The target is a copper-transporting P-type ATPase.

Target sequence: MSETVLKIEGMTCMHCKMNVEKALKGVAGVTNAQVDLGKNEAVVSGSASRDEMAKAVAAAGYKVAG

Starting antibody Fv, with the heavy chain (HC) and light chain (LC) each numbered sequentially: VH: QVQLVQSGAEVKKPGSSVKVSCKASGGSFLLSYFSWVRQAPGQGLEYLGEVDGSDGDTNYNKKFKGRVTITADKSTSTAYMELSSLRSEDTAVYYCARLLQTPEGPATFEYYWGQGTMVTVSS VL: DVVMTQSPLSLPVTLGQPASISCRSSQSLVNSNGRVELNWFQQRPGQSPRRLIYKISNRDSGVPDRFSGSGSGTDFTLKISRVEAEDVGVYYCMQLWHSPDTFGQGTKLEIK

Structure prediction before any mutation:
Amino acid sequence: MSETVLKIEGMTCMHCKMNVEKALKGVAGVTNAQVDLGKNEAVVSGSASRDEMAKAVAAAGYKVAG
Amino acid sequence: QVQLVQSGAEVKKPGSSVKVSCKASGGSFLLSYFSWVRQAPGQGLEYLGEVDGSDGDTNYNKKFKGRVTITADKSTSTAYMELSSLRSEDTAVYYCARLLQTPEGPATFEYYWGQGTMVTVSS
Amino acid sequence: DVVMTQSPLSLPVTLGQPASISCRSSQSLVNSNGRVELNWFQQRPGQSPRRLIYKISNRDSGVPDRFSGSGSGTDFTLKISRVEAEDVGVYYCMQLWHSPDTFGQGTKLEIK
């Protein structure tokens, strides 16, 4: 089990935080996801790949930077 | 063409409960947050809480936690707010509001309001 | 809770003249891209509120271009370049960055 820190573009409110957290939690292998709006980051626990997480975030309408 | 239609005015006694409905049409219920905001006579707007139309998750203003229950029924496209242990200071117009994620950009939301429901609490 | 403080609370304006409404937050509304969801609503007499401005400065659909928003951090402003009779009502700022959502007290705009 590892933690991944994702930089997320496009989050402007607490509803953005909720949407991104739910999108990440829907990815197979994710055990937890926590967004810090002030840092534009999500901290994700589990075994999911960065590519799968990036696709889920994109489908929710946000962008993983890098 | 997005519409929010709320249930009719209510007159209630102190200590009772009220449940207000908010029927949504247009747009995706699943891409929506439904919030409840009240306005006492001559006063400003006060946020009570919200529900996620996709999964029923709620957030409450802690001032009302324990007295307010907010729910969503996606089969009828209707959000509800129930306020219990009513007091005279709960007399207000209760608005539902919808934050609808748009197709142009998921980070862009449209904001719609219902017509309001007057709840009067008197003995 | 974040307190949103509006000034003035009452704003009599002559038709055709500009109007300016200030909104100050008790906590900074900041992220690394500089834009947060700070909304302005208009409530005409006897009506539900309607959103005018979102994300500090973006006009909502159907809102006339005489309305503009600006600001950052803790200080935000709604401006009406030329007040019209239909602008009478109460204006509220609202922040959605810190839970719970909070509104300013409202500014009542009247034609004098």

Nothing here is measured; the structures and outcomes are all computed predictions.

The first mutant is HC Y33G + E50T. HC Y33 lies against target H15 and M18 and hydrogen-bonds to N19, while HC E50 touches and hydrogen-bonds to target H15. Predicted binding is about unchanged, and the parent, the best design so far, stays. The binder docks differently, with HC G33 grazing target M18 and HC T50 against target M14, so the tie does not show that the old side chains are dispensable in the original arrangement.

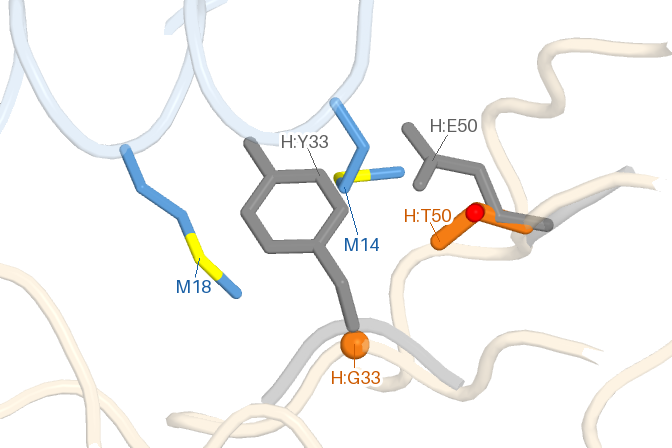
HC Y33G + E50T by target M14 and M18, with the parent overlaid on the new pose (old side chains gray, new ones orange, target blue). In every panel, a dashed line is a polar contact in that particular model; only those that persist from model to model count as bonds in the text.

HC A107M lengthens an alanine that rests on target Y62. This is predicted to weaken binding. The model cannot place the mutant reliably, perhaps because a long, flexible side chain has too little room here.

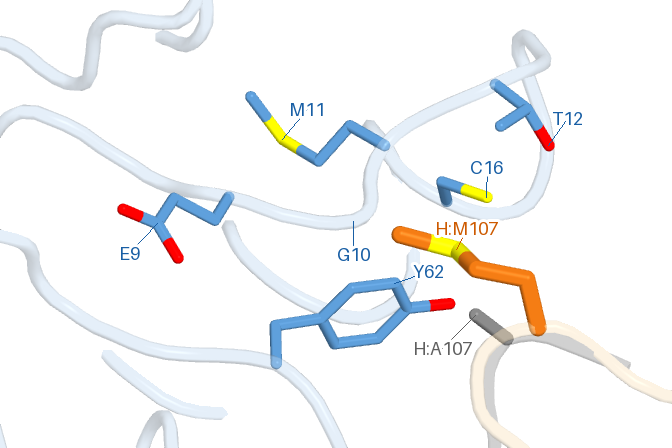
HC A107M on the parent's pose, with target E9, G10, M11, T12, C16 and Y62.

HC A107Y + LC S32Q replaces the same alanine along with a serine that hydrogen-bonds to target N40. The pair is inferior by the score, and its docking is uncertain. Tyrosine may crowd the surface, or glutamine may overshoot the serine's partner; the two effects cannot be separated.

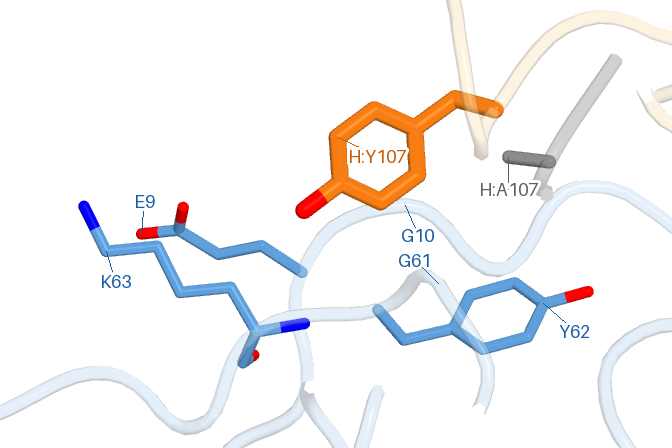
HC A107Y with target E9, G10, G61, Y62 and K63.

With HC A107P, the alanine beside target Y62 becomes proline. The mutant is about as likely to bind, by the model, and is not kept. Proline contacts both target G61 and Y62, which suggests that a compact residue fits where methionine does not.

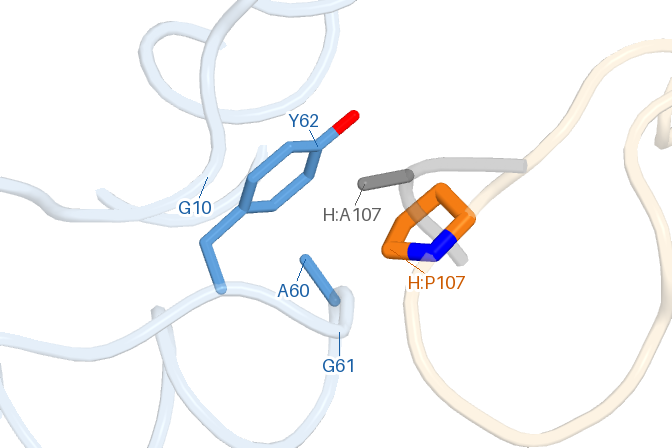
HC A107P with target G10, A60, G61 and Y62.

LC V30I + L96R changes a valine that brushes target G38 and a leucine whose backbone hydrogen-bonds to that of target M14. It is predicted to bind worse, and no dependable complex emerges. Putting a long, charged arginine where two backbones meet could be costly, though the isoleucine may also contribute.

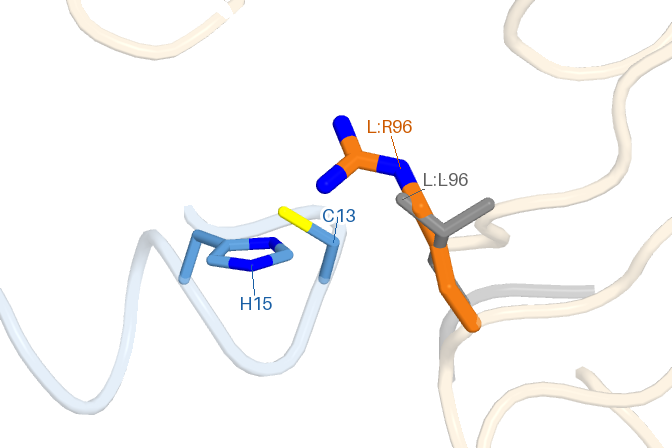
LC L96R on the parent's pose, with target C13 and H15.

LC R35H swaps an arginine that only just reaches target T12. The score is essentially level, so the parent stays. Histidine skims target M11 and T12, and such peripheral contact probably matters little with either side chain.

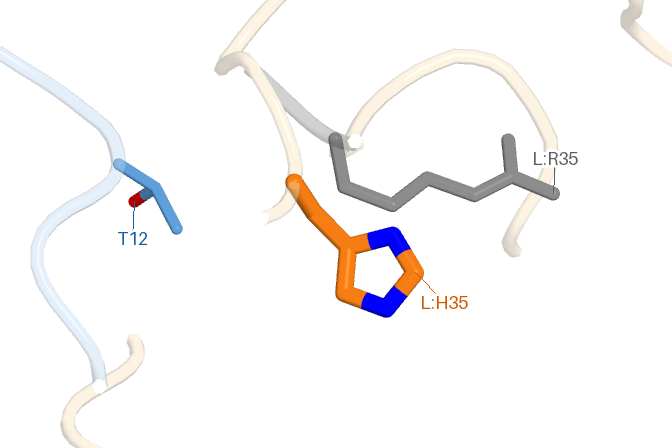
LC R35H beside target T12.

Next door, LC V36Q replaces a valine that also lightly touches target T12. By the model, this mutant is less likely to bind. Its placement is unresolved, and so faint an original contact hardly explains the loss. A short, branched residue may help shape this stretch of CDR-L1.

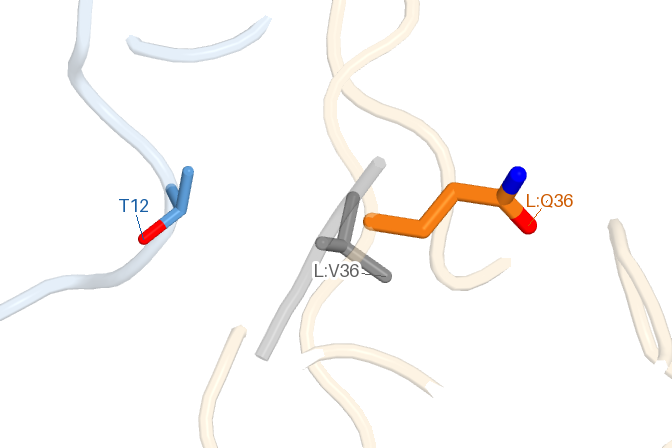
LC V36Q on the parent's pose, with target T12.

HC P103L alters a CDR-H3 proline that has no consistent contact with the target. The replacement is predicted to strengthen binding, and this mutant becomes the parent. Leucine just reaches target A59 and A60. A little extra nonpolar contact may help, as may freeing the loop from proline's backbone constraint.

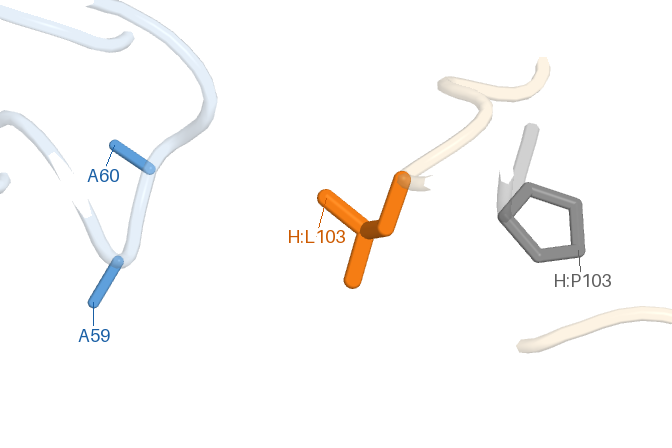
HC P103L with target A59 and A60.

In LC N33D + V36T, the outgoing asparagine sits against target N40 and the valine grazes target T12. The pair is superior by the score, and both replacements are carried forward. The new residues touch those same partners only lightly, while LC K55 loses contact with target T12 and LC W97 with target C13. The contacts do not explain the gain, and neither replacement can be credited alone. Threonine does preserve valine's branched shape, unlike glutamine.

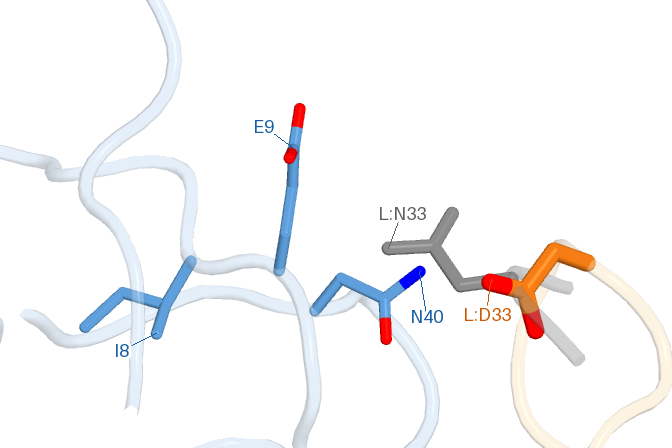
LC N33D with target I8, E9 and N40.

LC L96A + H98K changes two CDR-L3 neighbors of target M14: the leucine shares a backbone hydrogen bond with it, and the histidine brushes it. Binding is predicted to be worse. Both contacts survive, leaving the cause unclear. Leucine's bulk may support the loop, or the added positive charge may be unfavorable.

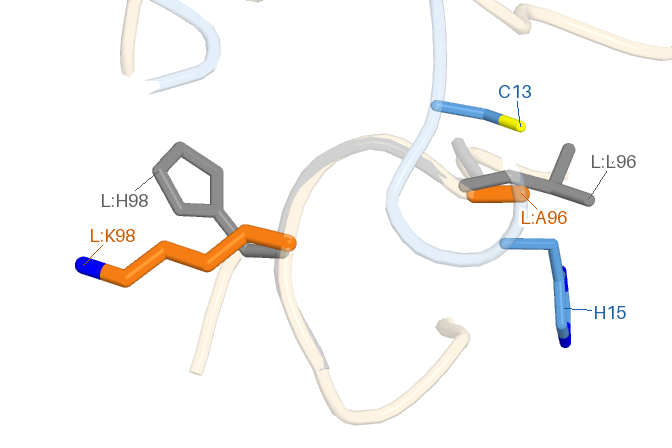
LC L96A + H98K with target C13 and H15.

HC Y33K + LC L96I replaces the tyrosine spanning target H15, M18 and N19, plus the leucine bonded to the target M14 backbone. This mutant is far less likely to bind, by the model, which finds no reliable docking. Lysine cannot reproduce a flat aromatic face, and isoleucine branches closer to the backbone than leucine, so either could be responsible.

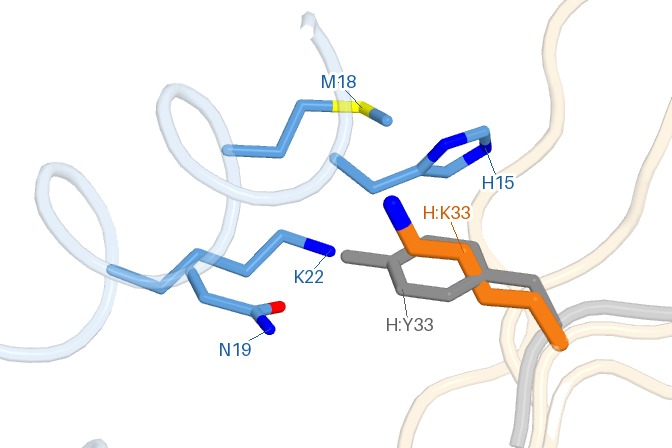
HC Y33K on the parent's pose, with target H15, M18, N19 and K22.

HC A107I revisits the alanine, which in the current parent nestles against target G61 and Y62 and forms a backbone hydrogen bond with G61. The replacement is predicted to weaken binding. Isoleucine still touches both residues, but the hydrogen bond is gone. Its bulk plausibly holds the backbones apart, consistent with compact proline being the only replacement tolerated here.

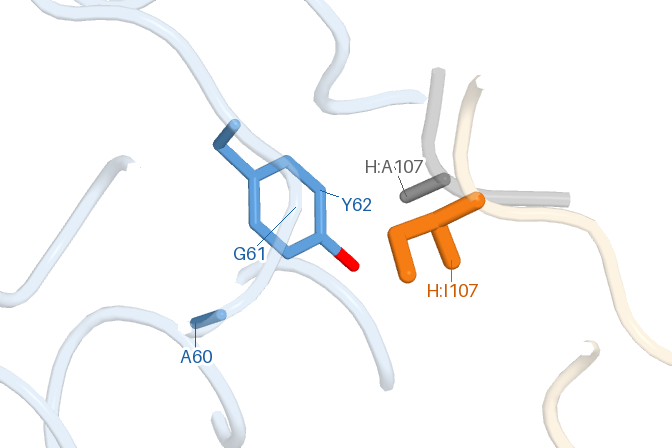
HC A107I with target A60, G61 and Y62.

HC Q101L exchanges a CDR-H3 glutamine that hydrogen-bonds to target N19 and the backbone of target A60. The mutant is predicted to bind far worse and has no well-defined pose. Leucine is similar in size, but its side chain cannot form hydrogen bonds, which points to the amide as the important feature.

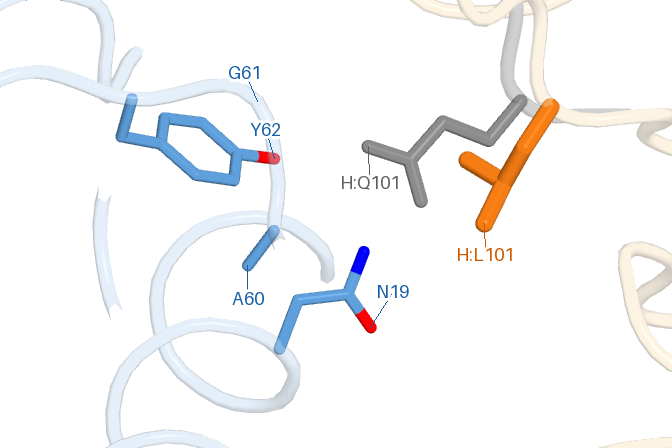
HC Q101L on the parent's pose, with target N19, A60, G61 and Y62.

On the other chain, LC D101S replaces a CDR-L3 aspartate pressed against target M14. The model rates this mutant more likely to bind, and it becomes the parent. Serine makes only glancing contact with the methionine. The benefit may come from no longer holding a charged carboxylate, which prefers water, against a nonpolar side chain.

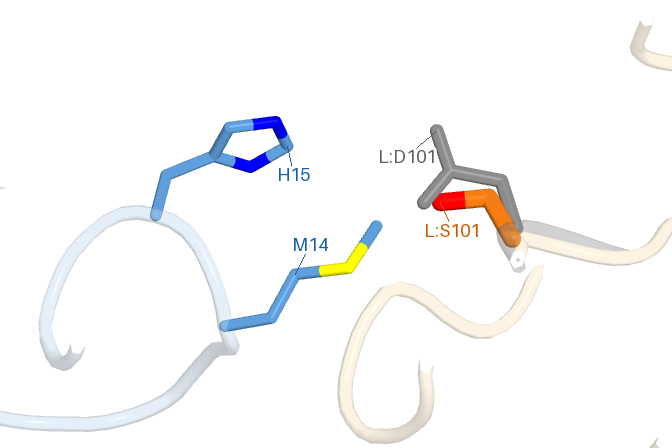
LC D101S with target M14 and H15.

HC Q101A + LC N31T changes two amides. The glutamine bonds to target N19 and A60, while the asparagine hydrogen-bonds to the target M11 backbone and to target N40, against which it also rests. The result is far inferior by the score, with no trustworthy placement. Polar anchors are probably lost on both chains, though the share due to each is unknown.

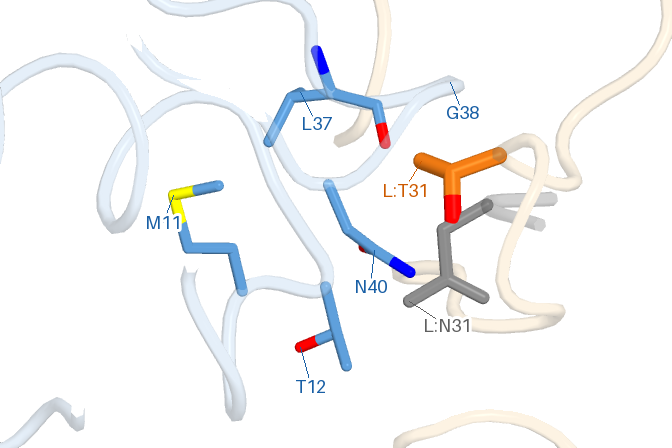
LC N31T on the parent's pose, with target M11, T12, L37, G38 and N40.

LC R35E reverses the charge of the arginine at the fringe of target T12. Predicted binding hardly moves, and arginine is retained. Glutamate sits more fully against that threonine, and LC D33 gains a hydrogen bond to target N40. Extra contacts need not give a better design, and together with the histidine result this suggests a permissive position.

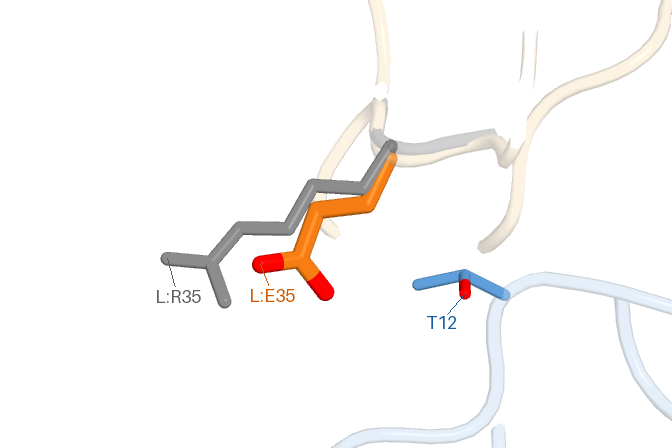
LC R35E beside target T12.

HC Y33V is a single replacement of the tyrosine that covers target H15, M18 and N19 and hydrogen-bonds to N19. It is predicted to weaken binding greatly, and the model settles on no clear complex. Valine lacks both the ring's reach and its hydroxyl, which this docking arrangement seems to need. The earlier tie with glycine comes with HC E50T and a different pose, which may sidestep that need.

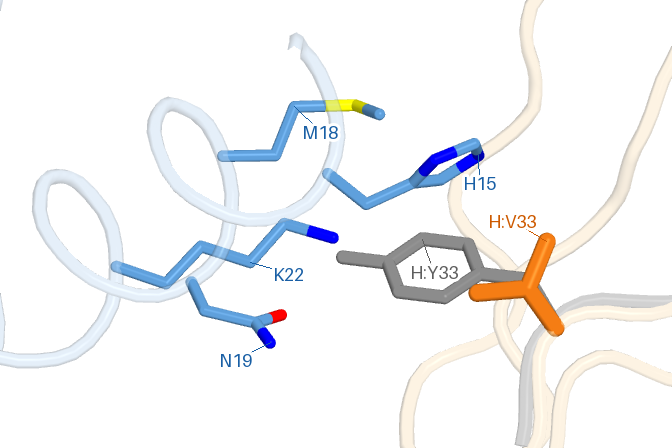
HC Y33V on the parent's pose, with target H15, M18, N19 and K22.

HC Q101I puts isoleucine in place of the glutamine bridging target N19 and the A60 backbone. This mutant is predicted to bind much worse. The binder shifts, isoleucine merely grazes target M18, and LC N31 loses its hydrogen bonds to target M11 and N40 as well as its packing against N40. The glutamine thus appears to hold the whole Fv in register, including the light chain.

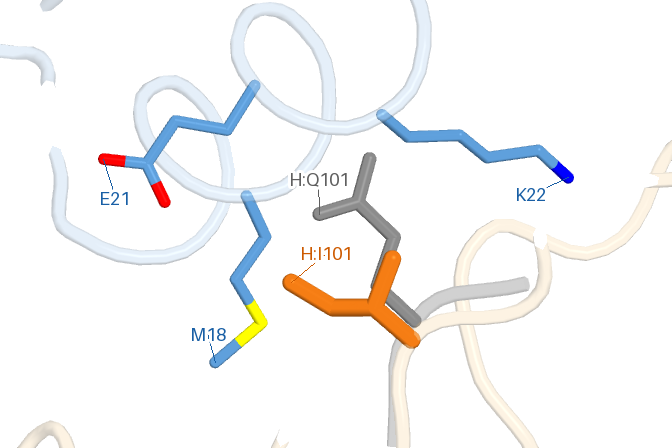
HC Q101I with target M18, E21 and K22, the parent overlaid on the new pose.

The best design overall carries HC P103L and LC N33D + V36T + D101S. It is predicted to bind far better than the start, with a confidently modelled interface.

Final sequence: VH: QVQLVQSGAEVKKPGSSVKVSCKASGGSFLLSYFSWVRQAPGQGLEYLGEVDGSDGDTNYNKKFKGRVTITADKSTSTAYMELSSLRSEDTAVYYCARLLQTLEGPATFEYYWGQGTMVTVSS VL: DVVMTQSPLSLPVTLGQPASISCRSSQSLVNSDGRTELNWFQQRPGQSPRRLIYKISNRDSGVPDRFSGSGSGTDFTLKISRVEAEDVGVYYCMQLWHSPSTFGQGTKLEIK

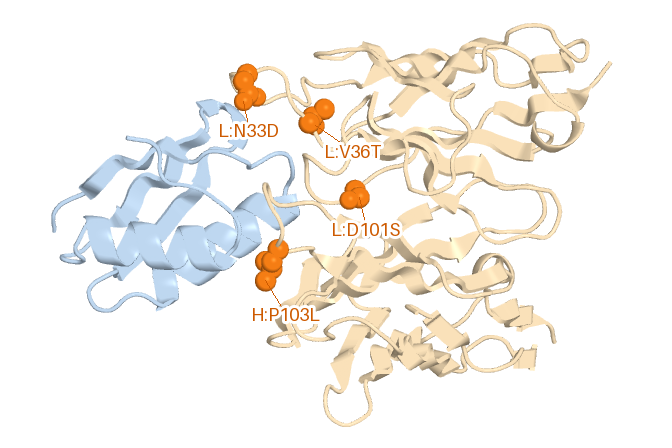
The whole final complex, with the target pale blue, the binder pale orange and side chains that differ from the start as orange spheres.

The predictions favor a binder whose heavy chain grips the target helix bearing H15, N19 and K22. Target H15 is surrounded by aromatic HC Y33 and F109, aliphatic HC L99 and a hydrogen-bonding acid, HC E50. Target N19 takes hydrogen bonds from HC Y33 and the amide of HC Q101, which also reaches the target A60 backbone. Acidic HC D52, D55 and D57 form salt bridges with target K22, although no mutant tests them. HC 107 is best kept compact, so that it can lie close to target G61 and Y62.

On the light chain, the modelled interface uses small polar residues, LC N31 and S32, to bond to target N40 and nearby backbone. LC E37 and L96 make backbone hydrogen bonds to target T12 and M14, and aromatic LC W97 covers target T12 and L37.

The predicted gains come from lightly contacting positions around this core: leucine at HC 103, neutral serine at LC 101, and LC D33 with T36 as a pair. The predictions argue against losing the ring at HC 33 in this pose, nonpolar replacements at HC 101, bulk at HC 107 and glutamine at LC 36. They also favor leaving LC L96 alone, with less certainty, since its replacements are all tested alongside another change.